Biochemist: The target is a virulence factor domain-containing protein from Chloroflexota.

Its sequence is: MATIRIMYWKEIPVQIQILDGPNSKSIQLDSRFQEGVDAIAMFDGSAGTDAYIDSWHWGKEQNITTNAETESKNLADQYNKNFPNDFVKRIRDLHRSGTRKPSPGAVDHWLN

The starting binder is: FSKYAKTPGQAIGFYAMLFFSGDITAKQASDLIDEVKNSDEFKNQDEEERNRVLRLAEALERKL

Predicted starting complex, target first:
Amino acid sequence: MATIRIMYWKEIPVQIQILDGPNSKSIQLDSRFQEGVDAIAMFDGSAGTDAYIDSWHWGKEQNITTNAETESKNLADQYNKNFPNDFVKRIRDLHRSGTRKPSPGAVDHWLN
Amino acid sequence: FSKYAKTPGQAIGFYAMLFFSGDITAKQASDLIDEVKNSDEFKNQDEEERNRVLRLAEALERKL
């Protein structure tokens, strides 16, 4: 039974990982996500502090009951294609309004 | 450094992610940090930015 998990910097997804027993395979999302991490880290002050290093967290693991390579590629394609192109702006707006939740999965509903 | 990291500071952050994901070992992360510190990109940065990169490198090294 394989599982999928997502590596986040605070609420920003950057990598999908498939775990199958002792084996793991990682899929980096498009570079715009890492660029977004860098932009938000500069914006919220993390870039000059330990928080830049300490804010990497796994999201929830999900069990895969079918083809792990296909499901993981489809998930990566979904993030790459459907995660808002303006997500950095959205996060900045949430931060300024005091409603930002900087934790894994907090903005995944934006995929819809 | 890569398409995921254009500056020395970004490289340290990216290597931290790879270490925490298990994609690289502590030894590999240490070697990559050393490559950043020895790079022309790092040496050509102003003093303030170099110090920031060194603090980030130290923070990652404490996790290895």
């Amino acid at each position: 039974m394989a599982t999928i998990r997502i590596m986040y910097w605070k609420e920003i997804p950057v990598q999908i990982q498939i775990l199958d027993g002792p084996n793991s395979k990682s899929i980096q999302l498009d570079s715009r996500f890492q660029e977004g991490v860098d932009a938000i880290a500069m914006f919220d002050g993390s870039a000059g502090t330990d928080a830049y290093i300490d804010s990497w967290h796994w999201g929830k693991e999900q069990n895969i009951t079918t083809n792990a390579e296909t499901e993981s590629k489809n998930l990566a394609d979904q993030y790459n294609k459907n995660f808002p192109n303006d997500f950095v702006k959205r996060i900045r707006d949430l931060h300024r309004s005091g409603t930002r939740k900087p934790s894994p999965g907090a903005v995944d509903h934006w995929l819809n | 450094f890569s398409k995921y990291a254009k500056t020395p500071g970004q490289a340290i952050g990216f290597y931290a992610m790879l270490f925490f994901s298990g994609d690289i070992t502590a030894k590999q992360a240490s070697d990559l940090i050393d490559e950043v510190k020895n790079s022309d990109e790092f040496k050509n940065q102003d003093e303030e930015e170099r110090n920031r990169v060194l603090r980030l490198a130290e923070a990652l090294e404490r996790k290895l």

Structural biologist: All structures and binding effects here are computational predictions, not experimental measurements.

Biochemist: What does G13S do? Gly13, in the binder's first helix, only grazes target Tyr52 and Trp56.

Structural biologist: Predicted affinity rises, making this the best design so far. Ser13 rests against target Tyr52 and hydrogen-bonds to its backbone, while both its side chain and backbone hydrogen-bond to target Trp56. A small hydroxyl group probably reaches polar partners that glycine leaves unused.

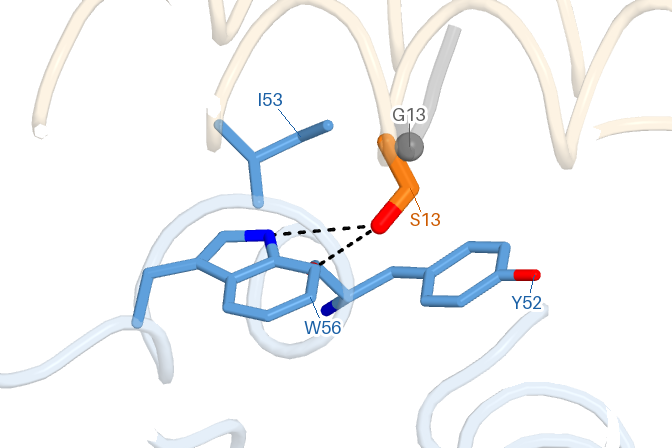
G13S with target Tyr52, Ile53 and Trp56; close-ups show the old side chain in gray, the new in orange and target residues in blue. Dashes in these pictures mark polar contacts in a single prediction; the text goes by what most predictions agree on, which may be fewer bonds.

Biochemist: With Ser13 in place, what about I12K? The neighboring Ile12 just brushes target Ile53.

Structural biologist: Predicted binding is much weaker. Lys12 finds no steady partner, Ser13 loses hydrogen bonds to target Tyr52 and Trp56, and binder Tyr4 leaves target Gln34. A charge may unsettle this stretch of helix.

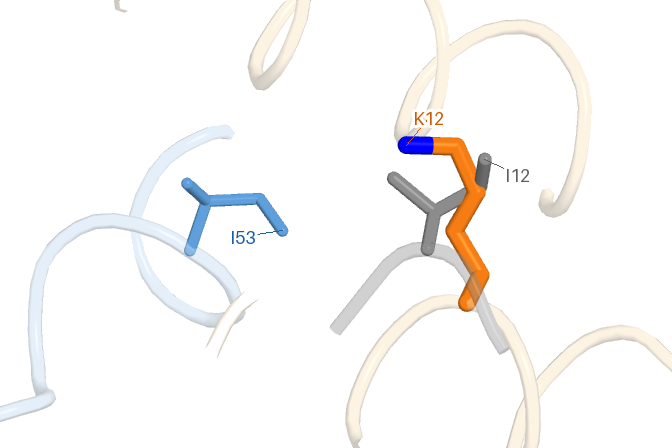
I12K beside target Ile53.

Biochemist: Binder Ser21 touches target Trp58 and makes a backbone hydrogen bond to target Gln17. How does S21N fare?

Structural biologist: It comes out far behind in the prediction. Asn21 keeps those contacts and adds a hydrogen bond to target Gln15, though binder Leu56 loses target Ile53. The larger side chain may disturb the fit against the target's strands.

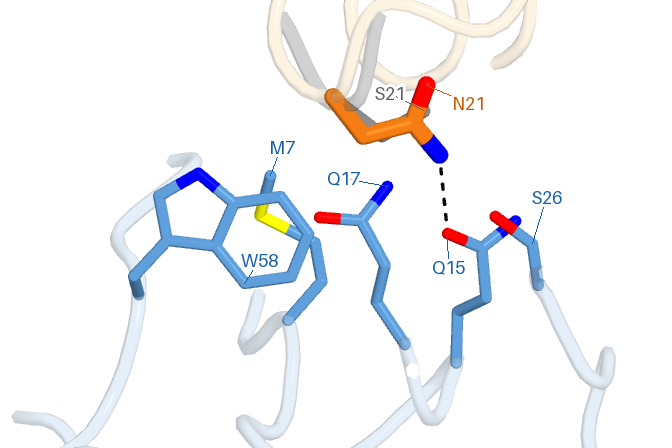
S21N with target Met7, Gln15, Gln17, Ser26 and Trp58.

Biochemist: And L18F, where the first helix's leucine makes glancing contact with target Gln15?

Structural biologist: Predicted affinity is about the same, so Leu18 stays. Phe18 lies against target Gln28, and binder Phe14 gains target Gln34 and Trp56. However, binder Tyr4, Met17 and Phe20 give up contacts, so the changes may cancel.

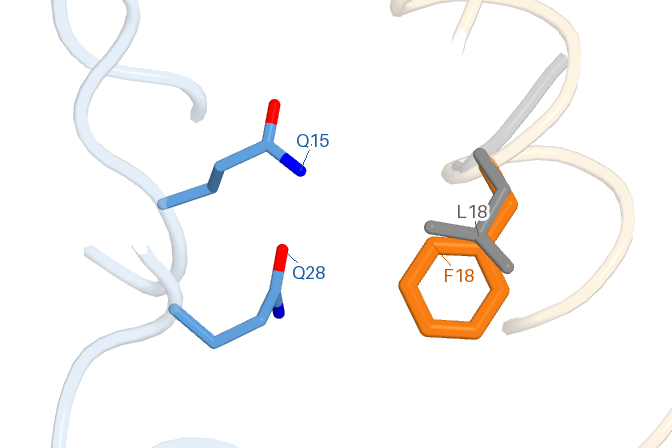
L18F near target Gln15 and Gln28.

Biochemist: Binder Phe20 sits against target Ile53 and Trp56. What happens with F20L?

Structural biologist: The variant comes out level in the prediction and is not kept. Leu20 retains target Trp56, while binder Lys63 picks up target Ile53. The aromatic ring appears dispensable.

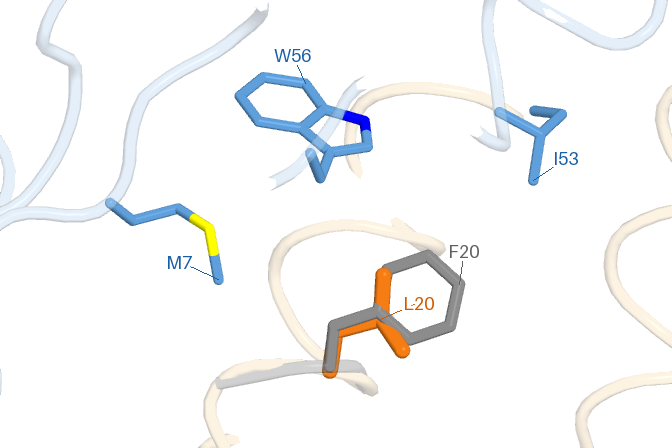
F20L with target Met7, Ile53 and Trp56.

Biochemist: In the binder's fourth helix, Leu56 leans on target Tyr52 and Ile53. What does L56G do?

Structural biologist: Predicted binding hardly changes, and leucine remains. Gly56 only skims target Ile53. Ser13 trades some hydrogen bonds for one to target Gln34, binder Phe14 meets that same residue, and binder Arg55 reaches target Gly48. That rearrangement may compensate.

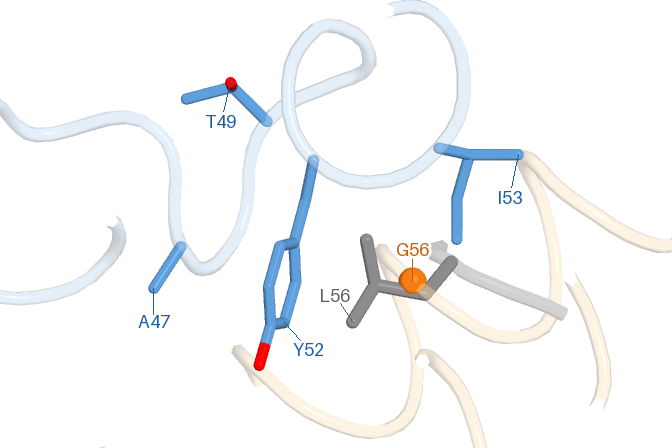
L56G with target Ala47, Thr49, Tyr52 and Ile53.

Biochemist: One turn along, Leu60 also contacts target Ile53. What about L60N?

Structural biologist: Predicted affinity falls sharply. Asn60 still touches target Ile53, but the binder shifts, Ser13 loses its bond to the backbone of target Tyr52, and binder Tyr4 leaves target Ser31 and Gln34. A polar amide probably suits this hydrophobic spot poorly.

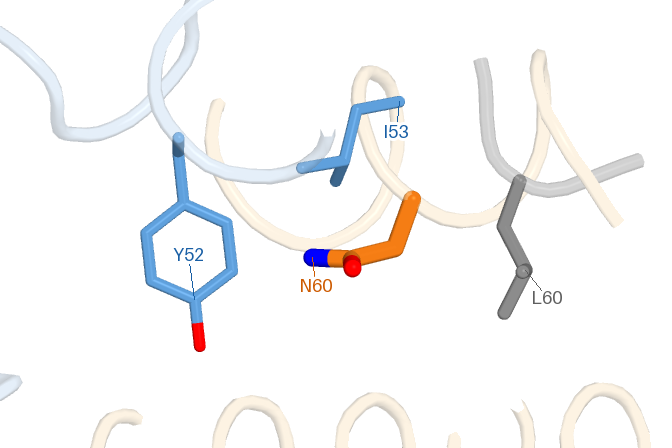
L60N beside target Tyr52 and Ile53.

Biochemist: How does F20I compare, again replacing the ring that meets target Ile53 and Trp56?

Structural biologist: Predicted affinity holds steady, so Phe20 stays. Ile20 keeps target Trp56 and reaches target Met7 instead of Ile53. Like leucine, it suggests that several hydrophobic shapes serve here.

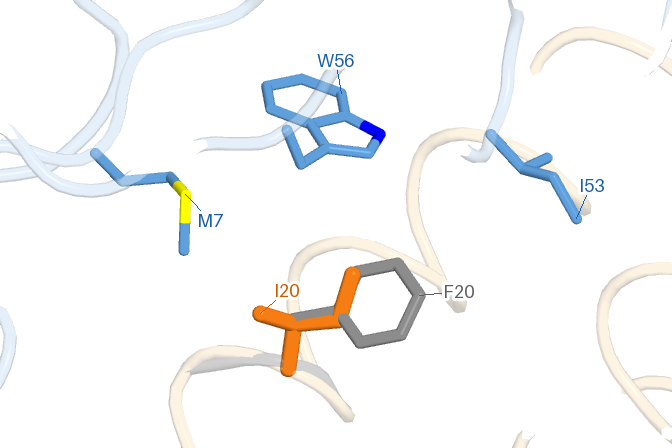
F20I with target Met7, Ile53 and Trp56.

Biochemist: What about S21L, at the serine next to target Gln17 and Trp58?

Structural biologist: Predicted binding is weaker. Leu21 preserves serine's contacts and adds target Met7 and Gln15. But binder Phe20 loses target Ile53, and hydrogen bonds disappear between binder Asp23 and target Gln15, and between binder Arg52 and target Ala47. The extra bulk may displace its neighbors.

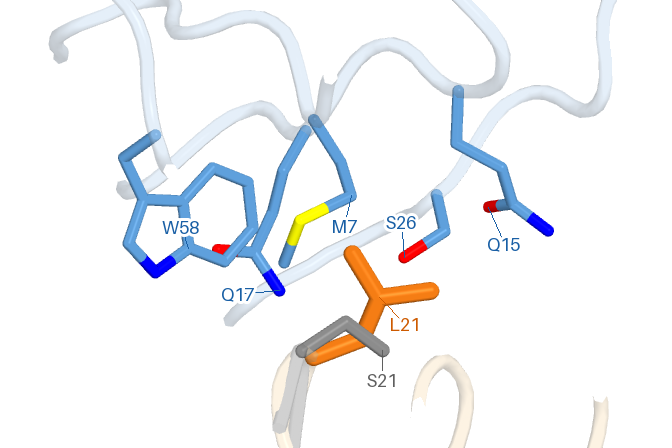
S21L with target Met7, Gln15, Gln17, Ser26 and Trp58.

Biochemist: Binder Met17 nestles among target Met7, Val14, Gln15 and Trp56. What follows from M17A?

Structural biologist: The variant comes out far behind in the prediction. Ala17 reaches only target Trp56, and Ser13 loses its bond to the backbone of target Tyr52. A methyl group likely leaves empty the space that methionine fills.

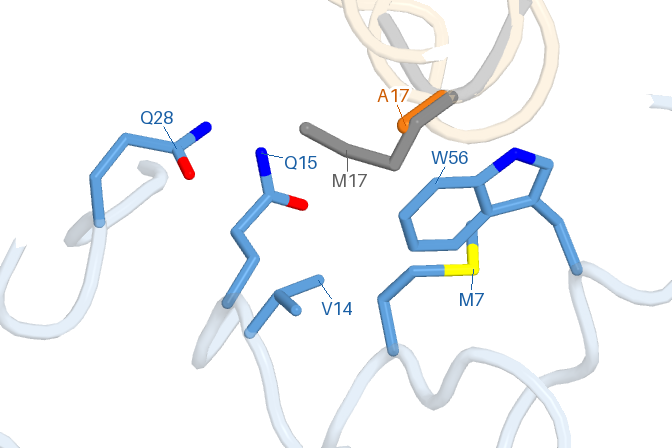
M17A with target Met7, Val14, Gln15, Gln28 and Trp56.

Biochemist: S13W replaces the serine hydrogen-bonded to target Tyr52 and Trp56. What is the result?

Structural biologist: There is a large fall in predicted affinity. Trp13 touches target Trp9, Gln34, Val37, Tyr52 and Trp56, but serine's hydrogen bonds vanish, and binder Met17, Phe20 and Arg52 lose packing. The bulky ring probably props the surfaces apart.

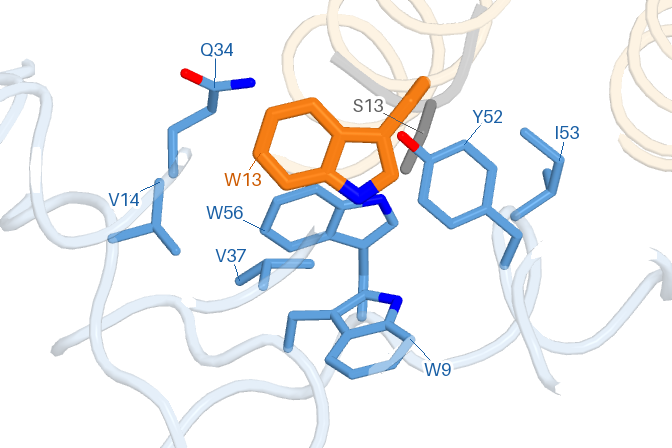
S13W with target Trp9, Val14, Gln34, Val37, Tyr52, Ile53 and Trp56.

Biochemist: And L18E, at the leucine lightly touching target Gln15?

Structural biologist: Predicted binding is essentially unchanged, and the substitution is dropped. Glu18 has no lasting target contact; binder Phe14 gains target Gln34 while binder Met17 loses target Val14. Accepting either a ring or a charge, this position seems peripheral.

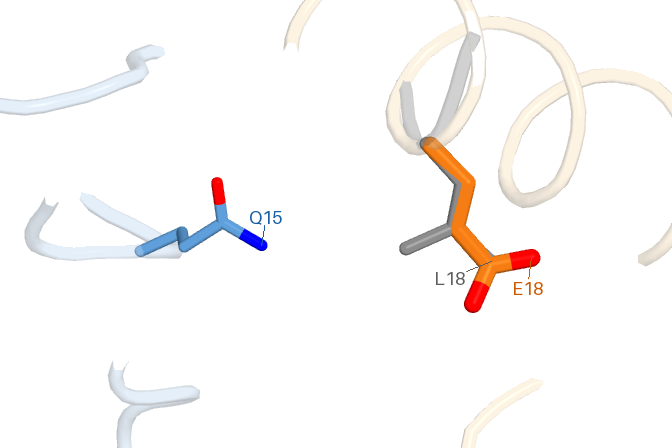
L18E near target Gln15.

Biochemist: Arg62, in the fourth helix, forms a salt bridge with target Asp50. What does R62H do?

Structural biologist: It comes out about even in the prediction, so arginine stays. His62 makes no steady target contact. The bridge apparently adds little, as is common where water competes for the charges.

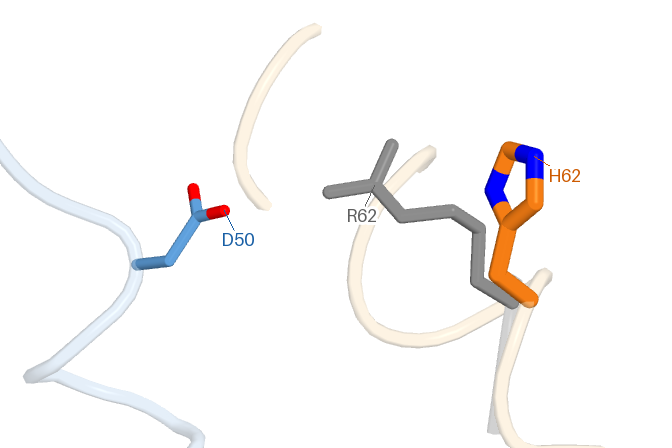
R62H near target Asp50.

Biochemist: How about S21M, again replacing the serine that contacts target Gln17 and Trp58?

Structural biologist: Predicted affinity falls. Met21 adds target Met7 and Gln15, as leucine does, and again binder Phe20 loses target Ile53 and binder Asp23 its bond to target Gln15. With asparagine, leucine and methionine all behind in the prediction, room here seems limited.

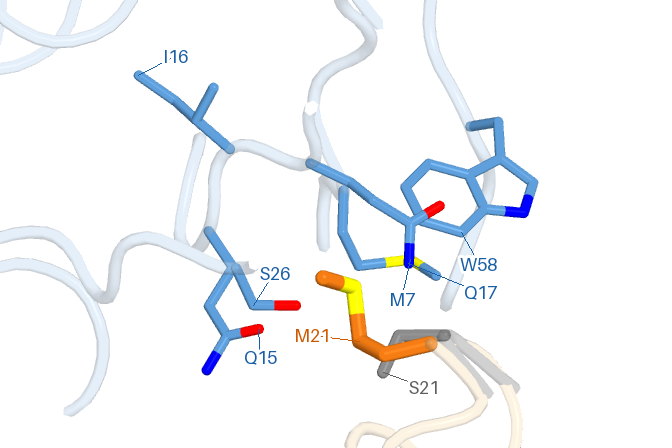
S21M with target Met7, Gln15, Ile16, Gln17, Ser26 and Trp58.

Biochemist: Thr7 lies in a binder loop, with no steady target contact. What happens with T7I?

Structural biologist: Predicted binding is stronger, and this becomes the best design so far, carrying Ser13 and Ile7. Ile7 has no steady partner either. Binder Phe14 gains target Gln34, while binder Tyr4 loses target Gln28 and Ser31, and binder Met17 loses target Val14. These contacts do not explain the gain.

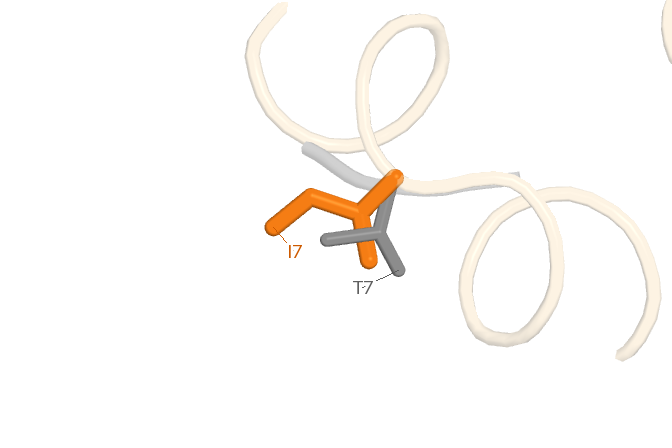
T7I, with no target residue close enough to be drawn.

Biochemist: In that design, binder Met17 rests mainly on target Trp56. What does M17V do?

Structural biologist: Predicted affinity drops steeply. Val17 touches target Val14, Gln15 and Trp56, but Ser13 loses its hydrogen bonds to target Trp56 and the Tyr52 backbone, bonding to Tyr52 elsewhere instead. Like alanine, valine may lack the reach to seat the helix properly.

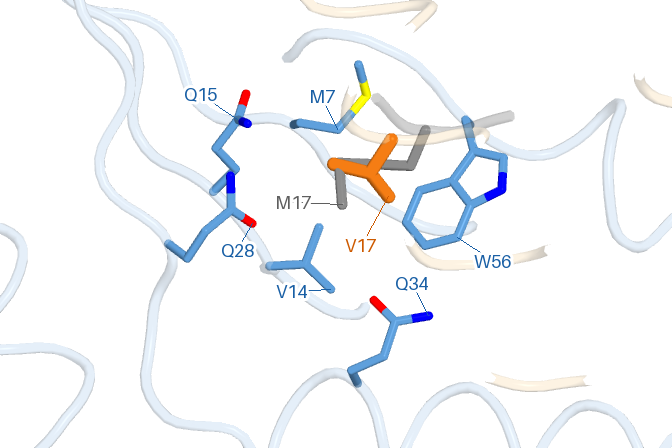
M17V with target Met7, Val14, Gln15, Gln28, Gln34 and Trp56.

Biochemist: And I12L, at the isoleucine that grazes target Ile53?

Structural biologist: Predicted binding stays much the same, and Ile12 is retained. Leu12 makes the same faint contact. Set beside lysine, this suggests that hydrophobic character matters more than exact shape.

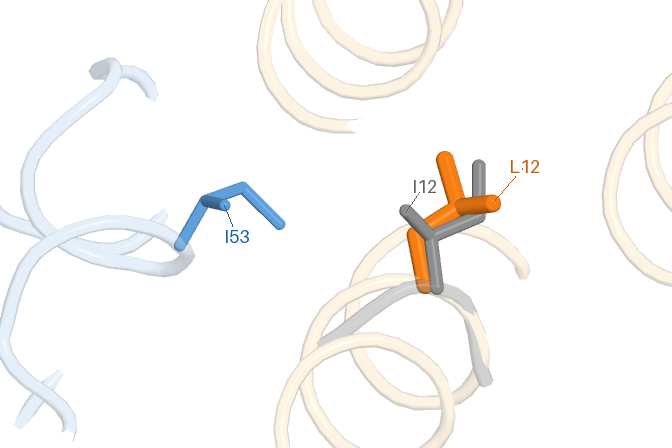
I12L beside target Ile53.

Biochemist: Binder Arg52, in the fourth helix, touches target Gly48 and hydrogen-bonds to the backbone of target Ala47. How does R52I fare?

Structural biologist: It comes out ahead in the prediction and is kept. Ile52 gives up the hydrogen bond but still lies against target Gly48. A compact nonpolar side chain may cover this loop at less cost than a flexible, charged one, though contacts alone don't establish that.

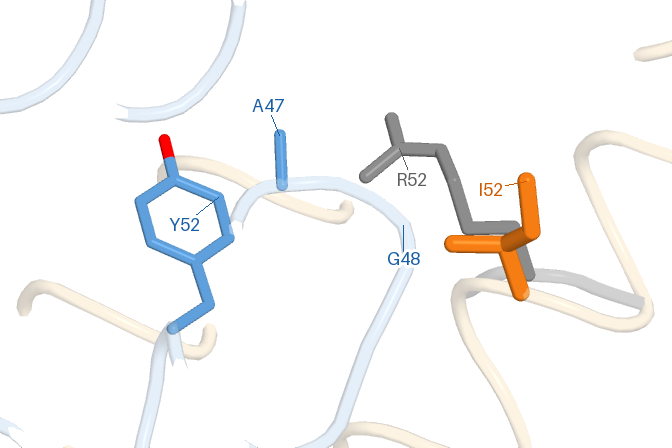
R52I with target Ala47, Gly48 and Tyr52.

Biochemist: Which design is best overall?

Structural biologist: The one combining G13S, T7I and R52I. Its predicted binding is much stronger than the starting binder's, and its interface is modelled with confidence.

Its sequence is: FSKYAKIPGQAISFYAMLFFSGDITAKQASDLIDEVKNSDEFKNQDEEERNIVLRLAEALERKL

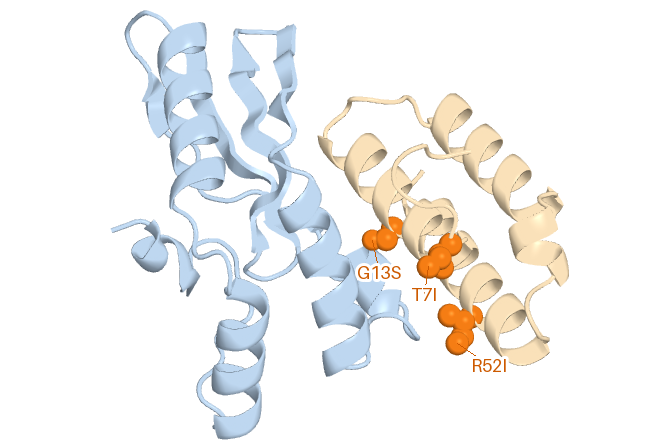
The final complex, with the target pale blue, the binder pale orange and side chains that differ from the start as orange spheres.

Biochemist: So what does this target want from a binder?

Structural biologist: The predictions favor a first helix fitted closely around target Tyr52, Ile53 and Trp56. That means a small hydrogen-bonding serine at binder position 13, a long methionine at 17, hydrophobic side chains at 12 and 20, and a small serine at 21, by target Gln17 and Trp58. They also favor leucine at binder position 60, isoleucine at 52 against the target's Gly48 loop, and, for unclear reasons, isoleucine at 7.

Binder positions 18, 56 and 62 tolerate the changes tried. Binder Asp23 hydrogen-bonds to target Gln15 and Ser26, and binder Lys63 pairs with target Asp54, but their worth is untested. The predictions argue against bulk at binder positions 13 and 21, shortening at 17, lysine at 12 and asparagine at 60, and against any added contact that disturbs the fit of its neighbors.